Biochemist: The target is an actinomycete deazaflavin-dependent oxidoreductase of the nitroreductase family: MLRRALRAPVRLYRRDLGWLLGHRFLYLVHRGRDSGRLRETVLEVVRYRPDTGEVVVVSGWGTRSQWYRNITSSPAVEVRVGRQHYRHPRQRVLDESETADLLAGYVRKHPHVARALARTTGWPLLTPEGRAELARRLPAVSFTPRDHVGSA

The starting design is a 68-residue minibinder: MSIDERLERFIEEVRRNGLKSPELKERAYLHFAIYIYHFQGNEDLPHEEADRDLADVLDELAEEIRRQ

The two are predicted to dock like this:
């Protein structure tokens, strides 16, 4: 049942059609920390830097998200974003200051989406104080390719 | 019609007509983000309502793309 609920966004990336979503989403392959099995998750890209290929995601349920716990136990196996495949990307958890800046940048770049997300999630995303509070609760993870990314 | 079938129709409309409107892009982005986010935090809960919401949005977006 759970697997069927996730099939649509994952199927896009399995069929190498993730480029239709541009650099707004990424597909993550991660290893289950208990089972050792590969898992597939689609995440929102909060920041994309085309010069380095860096993509940053946020764990919306804090440290409780399974994908986050898995990649902190065993590094991400693969990230697909646009037309790029980052095999065994470099990964880094951002600190609180970096995360607050990340969220501020997101609000500036996507103000309508940010307002809607704040409304639907209850996140205090629209004020600096709220973003500082979110940065204490929500891990942000940066992925960078080991190889330079090509154009999409 | 299943959510998978609606996604395939959405993909086809984007292939044929492009997703050129900034408003359409932001609407598609927002609803995909809400869907993905709801799942990420609610893995142990039924996703039927979120699936239904996403399916409805995909139908609307496909129709708007067709009218572009």
């Amino acid at each position: 049942m759970l697997r069927r609920a996730l099939r649509a966004p994952v199927r896009l990336y399995r069929r190498d059609l993730g480029w239709l979503l541009g650099h707004r989403f990424l597909y993550l392959v991660h290893r289950g920390r208990d089972s050792g099995r590969l898992r597939e998750t689609v995440l929102e890209v909060v920041r994309y830097r085309p010069d380095t290929g860096e993509v940053v995601v946020v764990s919306g349920w804090g440290t409780r998200s399974q994908w986050y716990r898995n990649i902190t136990s065993s590094p991400a196996v693969e990230v697909r974003v646009g037309r790029q495949h980052y095999r065994h990307p470099r990964q880094r958890v951002l600190d609180e200051s970096e995360t607050a800046d990340l969220l501020a940048g997101y609000v500036r770049k996507h103000p309508h989406v940010a307002r809607a997300l704040a409304r639907t999630t209850g996140w205090p995303l629209l004020t600096p104080e709220g973003r500082a509070e979110l940065a204490r609760r929500l891990p942000a993870v940066s992925f960078t390719p080991r190889d330079h990314v090509g154009s999409a | 019609m299943s959510i998978d079938e609606r996604l395939e129709r959405f993909i086809e409309e984007v292939r044929r007509n492009g997703l050129k409107s900034p408003e359409l892009k932001e609407r598609a982005y927002l609803h995909f983000a809400i869907y993905i986010y709801h799942f990420q935090g609610n893995e142990d809960l039924p996703h039927e309502e979120a699936d239904r919401d996403l399916a409805d949005v995909l139908d609307e977006l496909a129709e708007e793309i067709r009218r572009q």

Where do they meet?

Structural biologist: The binder's first helix lies along target Ala8, Leu12, Leu17 and Leu20, with salt bridges to target Arg11 and Arg15. Its second helix covers target Pro9, Phe25, Val42 and Leu43 and reaches Trp67 and Trp123. These structures and all effects on binding are a prediction model's presumably sensible estimates, not measurements.

Biochemist: The first trial combines D4H and H38R. What happens?

Structural biologist: Binder Asp4, in the first helix, forms a salt bridge with target Arg11, while His38, in the second, has no steady partner. The pair ranks higher and becomes the baseline, the design to beat. His4 hydrogen-bonds to Arg11 and rests against it, and Arg38 only grazes target Trp61. Neither change can be credited alone.

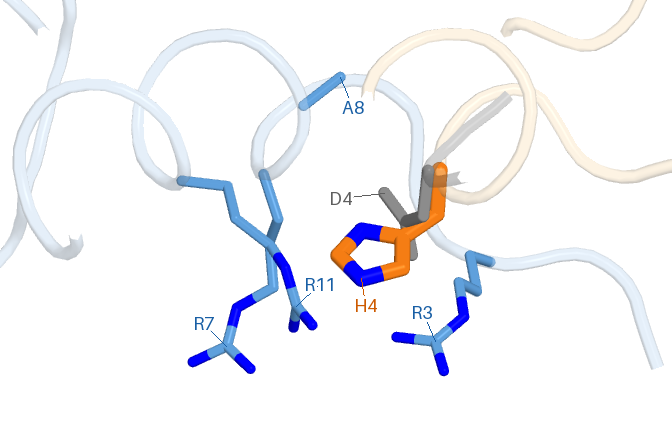
D4H near target Arg7, Ala8 and Arg11, with the old side chain gray, the new one orange and target residues blue. Only one of the repeated predictions is pictured each time, with dashes for its possible hydrogen bonds; some don't hold up in repeat predictions, and the text doesn't count them.

Biochemist: What about A28L, in the second helix?

Structural biologist: Ala28 makes no lasting target contact. Leucine is predicted to boost binding and is kept. It reaches target Leu21, as binder Phe32 now does too, so the larger side chain probably extends a hydrophobic patch.

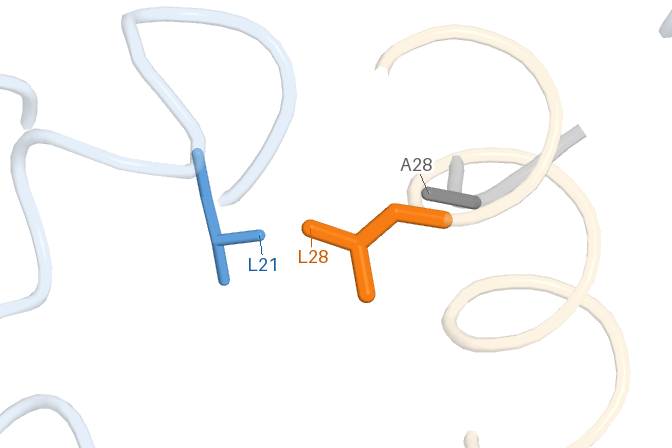
A28L beside target Leu21.

Biochemist: And V14G with R15L, in the first helix?

Structural biologist: Val14 rests on target Leu20, and binder Arg15 sits near the like charge of target Arg15. This trial ranks far lower, so the baseline stays. Leu15 picks up Leu20, but Gly14 has no steady contact, and several other hydrophobic contacts disappear. Glycine may cost more in packing and helix stability than relieving the repulsion returns.

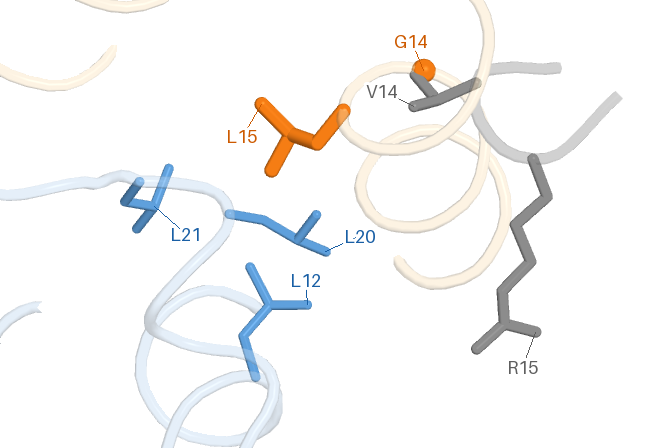
V14G and R15L near target Leu12, Leu20 and Leu21, with the old binder laid onto the new pose.

Biochemist: How does F32I fare?

Structural biologist: Phe32, in the second helix, touches target Pro9, Leu12, Leu21 and Phe25. The ranking hardly moves, and the change is not kept. Isoleucine holds on to Leu21 and Phe25, suggesting that a smaller hydrophobic group can suffice.

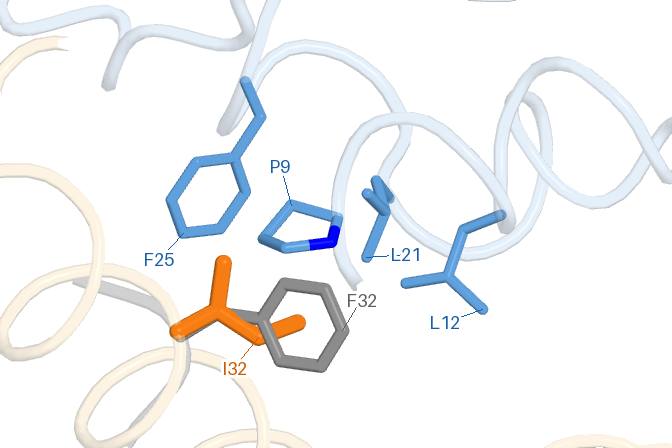
F32I among target Pro9, Leu12, Leu21 and Phe25.

Biochemist: And R6K?

Structural biologist: Arg6, in the first helix, has no regular target partner. The trial ties with the baseline, which stands. Lysine keeps the charge and also lacks a partner, which may explain the tie. Elsewhere, one salt bridge forms as another goes.

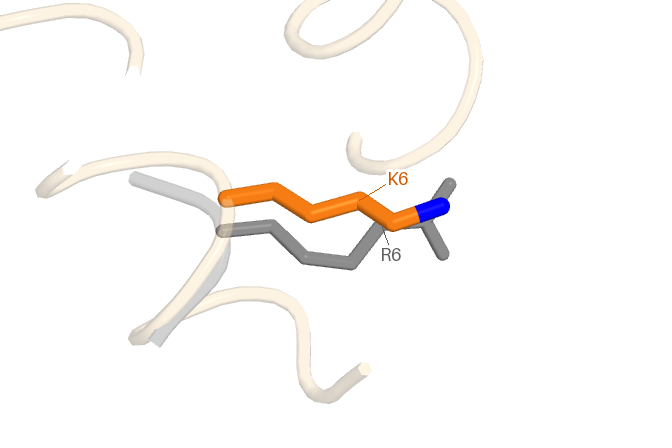
R6K, with no target residue close enough to be drawn.

Biochemist: What do Y35G and G41A do together?

Structural biologist: Tyr35, in the second helix, lies against target Arg7 and Pro9. Gly41, in the following loop, skims target Trp61 and residues 64 to 66. The calculation strongly disfavors the pair, and it is dropped. The binder cannot be placed reliably, so new contacts are unknown. Trading a packed ring for a flexible glycine is a plausible cause, though G41A may contribute.

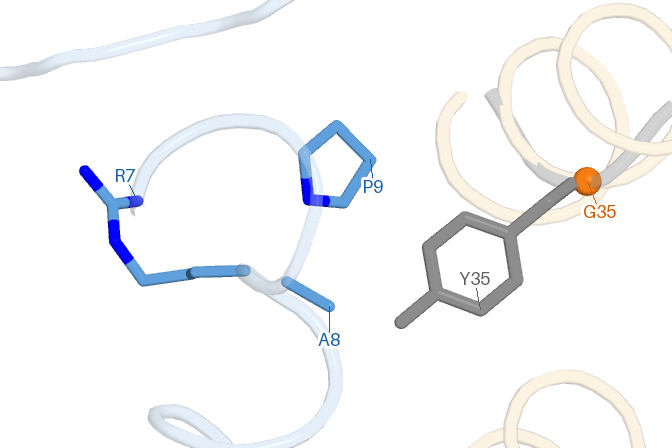
Y35G with target Arg7, Ala8 and Pro9.

Biochemist: What about I36Y, next along that helix?

Structural biologist: Ile36 nestles against target Pro9, Phe25 and Val42. Tyrosine is predicted to diminish binding sharply and is rejected. It meets target Val42, Leu43 and Glu44 and hydrogen-bonds to the backbone of Val58, but leaves Pro9 and Phe25. The long, polar-tipped ring seems a poor fit for this hydrophobic spot, despite the added bond.

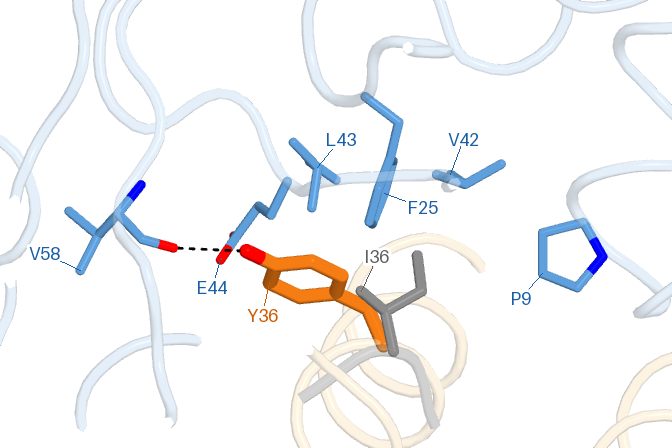
I36Y among target Pro9, Phe25, Val42, Leu43, Glu44 and Val58.

Biochemist: And I34S, in the same helix?

Structural biologist: Ile34 leans on target Thr120. Serine ranks about the same and is not adopted. It only brushes target Leu117 and Thr120, while binder Gln40 gains a hydrogen bond to target Trp67. Either the original packing matters little or shifts elsewhere compensate.

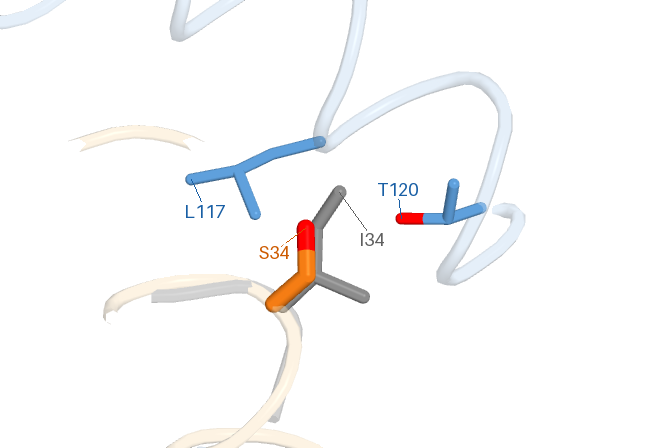
I34S beside target Leu117 and Thr120.

Biochemist: How about E43Y, in the loop after that helix?

Structural biologist: Glu43 forms a salt bridge with target Arg39 and hydrogen-bonds to target Thr41 and, through its own backbone, Arg7. The result is essentially level, so glutamate stays. Tyrosine gives those up to lie against target Arg3. Such polar links may be worth little because water competes for them.

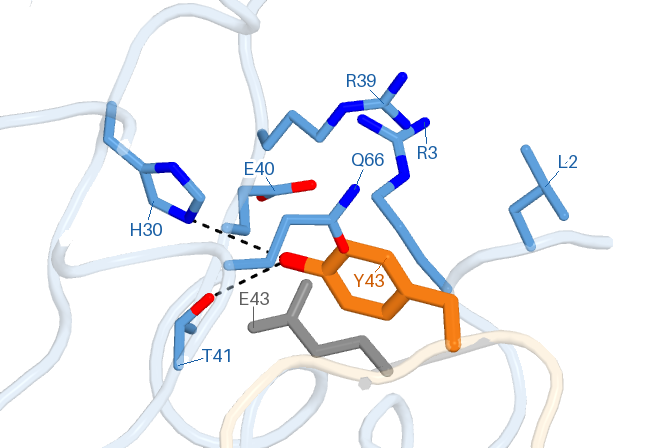
E43Y near target Arg3, Arg39 and Thr41.

Biochemist: What comes of F32Y with L45I?

Structural biologist: Phe32 sits among target Pro9, Leu12, Leu21 and Phe25, and the backbone of binder loop residue Leu45 hydrogen-bonds to target Arg7. The pair is far inferior by the score and is discarded. Tyr32 loses Leu12, and Ile45 has no steady contact. A hydroxyl may be costly in that oily patch, or the branching of isoleucine may disturb the loop; the trial cannot separate them.

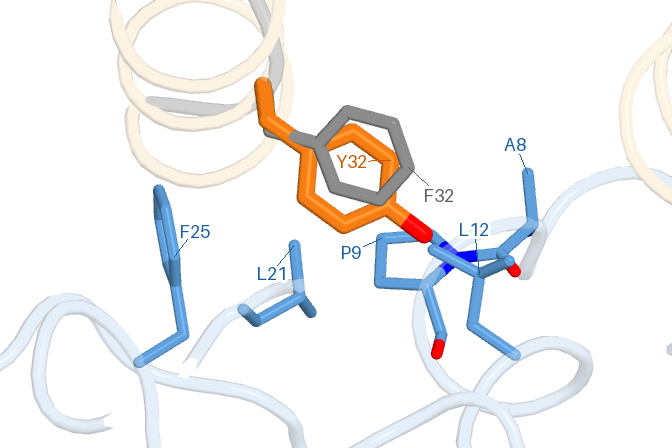
F32Y among target Pro9, Leu12, Leu21 and Phe25.

Biochemist: And I3H with L19F?

Structural biologist: Ile3, early in the first helix, touches target Ala8, while Leu19, in the loop after it, has no steady partner. The combination is computed to be favorable and becomes the baseline. His3 meets target Leu6, Phe19 reaches target Leu20, and binder His4 gains contacts with target residues 4 to 6. Added packing at either end of the helix could be responsible.

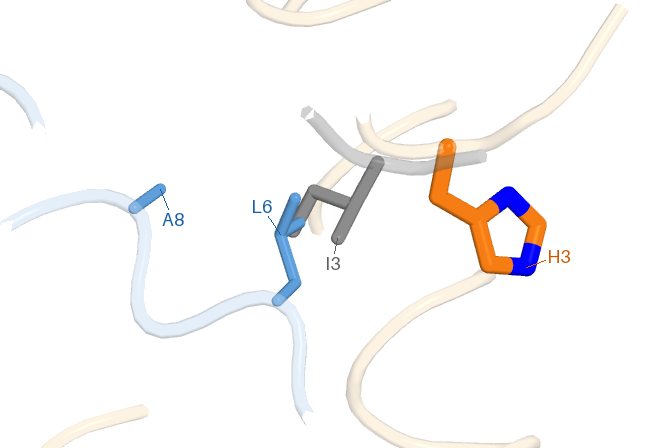
I3H beside target Leu6 and Ala8.

Biochemist: What about H4D with L30A?

Structural biologist: His4 now touches target Arg4, Leu6 and Arg11, hydrogen-bonding to Arg11 and the backbone of Ala5. Leu30, in the second helix, covers target Val113 and Ala116. This trial ranks lower and is set aside. Asp4 offers only a salt bridge to Arg11, and Ala30 reaches only Val113. Both lose packing, which the charge pairing apparently fails to repay.

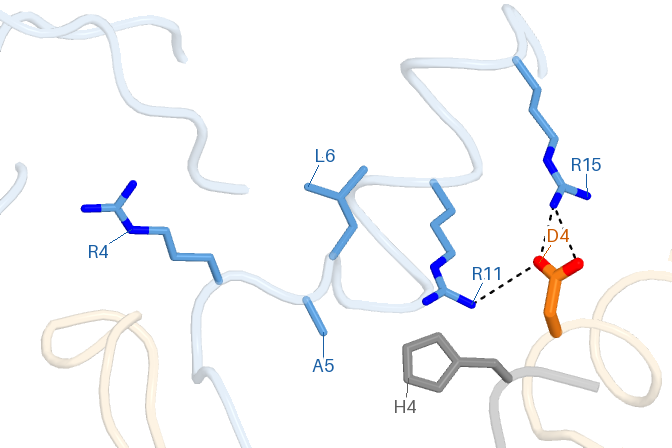
H4D near target Arg4, Ala5, Leu6 and Arg11.

Biochemist: How does R15L do alongside H47W?

Structural biologist: Binder Arg15 is still near target Arg15, and His47, in a binder loop, just grazes target Arg3. The calculation has no clear preference, so the baseline holds. Leu15 lightly touches target Leu17, and Trp47 lies on target Ala5 and Arg7, while some hydrogen bonds go elsewhere. With R15L tolerated here, V14G looks the likelier cause of the earlier large drop.

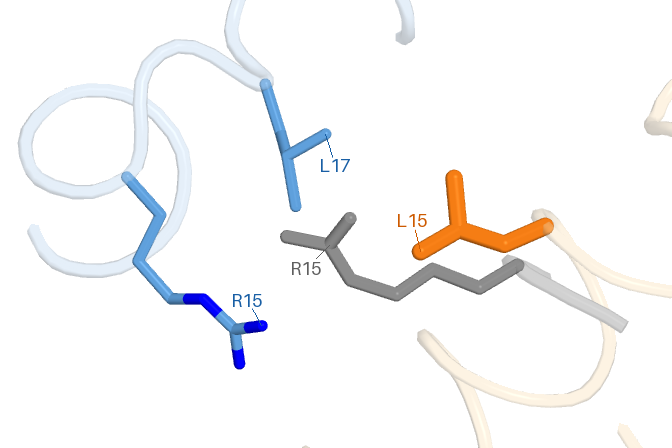
R15L near target Arg15 and Leu17.

Biochemist: And Y35G with Y37R?

Structural biologist: Tyr35 lies on target Arg7 and Pro9 and hydrogen-bonds to the Arg7 backbone. Tyr37, also in the second helix, contacts target Glu44, Gly60, Leu117 and Trp123, hydrogen-bonding to Glu44 and, through its backbone, to target Trp61. The pair is computed to be highly unfavorable and is dropped. No dependable placement emerges, as in the other Y35G trial. Losing both rings probably removes important anchors.

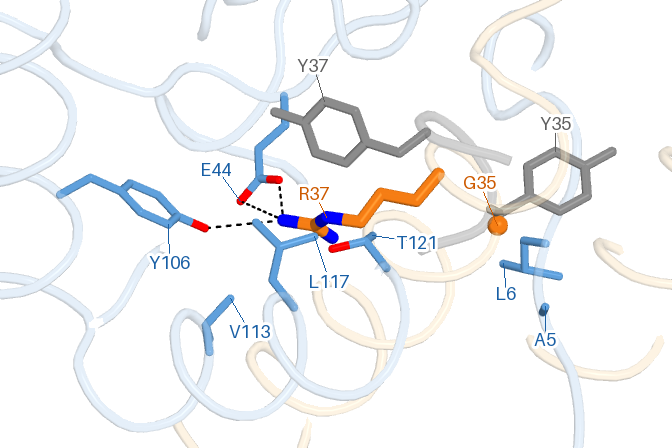
Y35G and Y37R with target Leu6, Glu44, Val113 and Leu117.

Biochemist: What happens when R6K and F32I come together?

Structural biologist: Arg6 still has no steady partner, and Phe32 touches target Ala8, Pro9, Leu12, Leu21 and Phe25. The pair is superior by the score and is carried forward. Lys6 stays off the target, and Ile32 keeps Pro9, Leu21 and Phe25. Binder Phe10 gains target Leu12 and Leu20, and binder Val14 gains target Trp19, so the first helix may settle differently. Each change is neutral alone on an earlier baseline, so the benefit seems to depend on context.

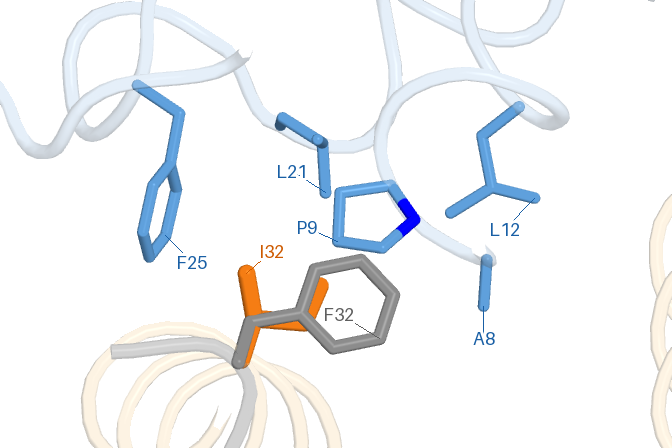
F32I among target Ala8, Pro9, Leu12, Leu21 and Phe25.

Biochemist: What about Y35L with Y37F?

Structural biologist: The tyrosines hold the same partners, including hydrogen bonds to the target's Arg7 backbone and Glu44. The variant ranks much lower, and both tyrosines stay. Leu35 merely brushes target Leu6. Phe37 touches target Gly60, Thr121 and Trp123 and keeps its backbone bond, but loses Glu44 and Leu117. Hydrophobic bulk alone appears insufficient at one or both positions.

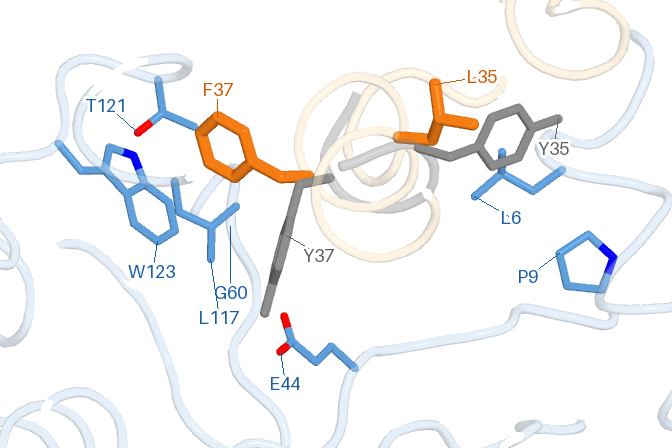
Y35L and Y37F near target Leu6, Pro9, Glu44, Gly60 and Trp123.

Biochemist: And L30M with G41M?

Structural biologist: Leu30 covers target Val113 and Ala116, and Gly41 skims the target around Trp61 and Arg64. Predicted binding is about unchanged, and neither change is kept. Met30 retains both partners and adds target His112, while Met41 settles against Trp61 and Arg64. Both sites seem to have room, but the contacts do not explain why the extra packing earns nothing.

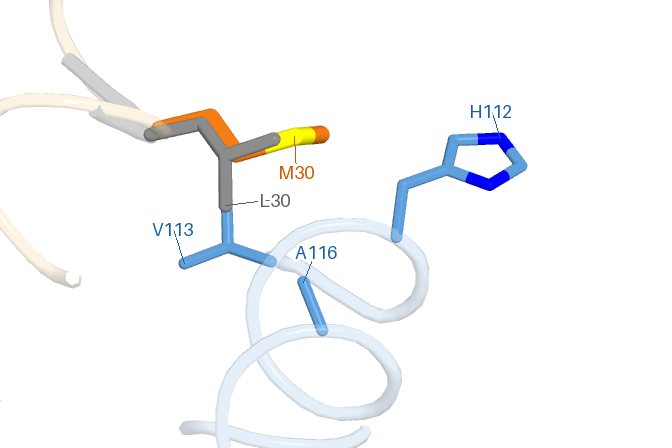
L30M beside target His112, Val113 and Ala116.

Biochemist: How do I11E and I36M fare?

Structural biologist: Ile11, in the first helix, lies against target Leu12, Arg15 and Leu17, and binder Ile36 against target Phe25, Val42 and Leu43. The pair is heavily disfavored by the calculation and is rejected. Glu11 forms a salt bridge with target Arg15 and keeps Leu17 but loses Leu12; Met36 keeps only Leu43. Lost hydrophobic packing at either site probably outweighs the new charge pair.

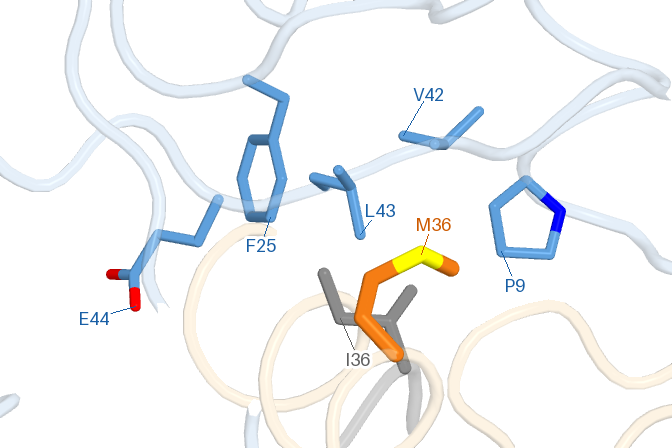
I36M near target Phe25, Val42 and Leu43.

Biochemist: Which design is best overall?

Structural biologist: The one carrying I3H, D4H, R6K, L19F, A28L, F32I and H38R. It ranks far higher than the start and has a confidently predicted interface: MSHHEKLERFIEEVRRNGFKSPELKERLYLHIAIYIYRFQGNEDLPHEEADRDLADVLDELAEEIRRQ

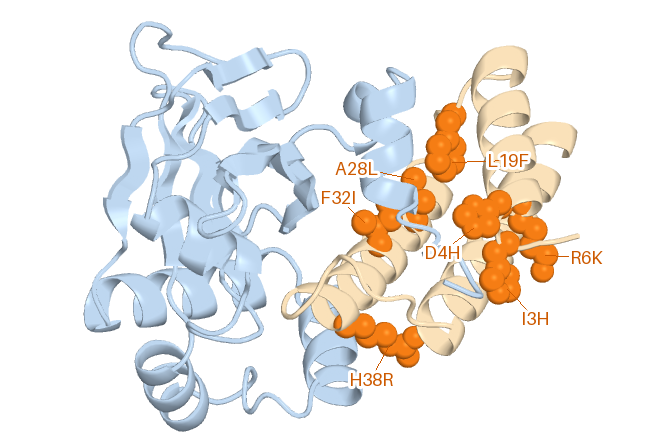
The whole final complex, with the target pale blue, the binder pale orange and side chains that differ from the start as orange spheres.

Biochemist: So what does this target want from a binder?

Structural biologist: The predictions favor a second helix with well-fitted hydrophobic side chains: leucine at 28 near target Leu20 and Leu21, isoleucine or phenylalanine at 32 over target Pro9, Leu21 and Phe25, and isoleucine at 36 against target Phe25 and Val42. They also favor keeping tyrosines at 35 and 37, which combine packing with hydrogen bonds to the target's Arg7 backbone and Glu44.

Along the first helix and its loop, the preferred design has histidines at 3 and 4 by target Leu6, and hydrophobic residues at 10, 11, 14 and 19 over target Leu12, Leu17, Trp19 and Leu20. Much of this evidence comes from paired changes, so individual contributions remain uncertain. Binder positions 34 and 43 look more permissive.

The calculations argue against tyrosine at 36 and, less directly, against glycine at 14 or 35, a hydroxyl at 32 and a charge at 11. Above all, they favor preserving hydrophobic fit over trading it for an extra salt bridge or hydrogen bond.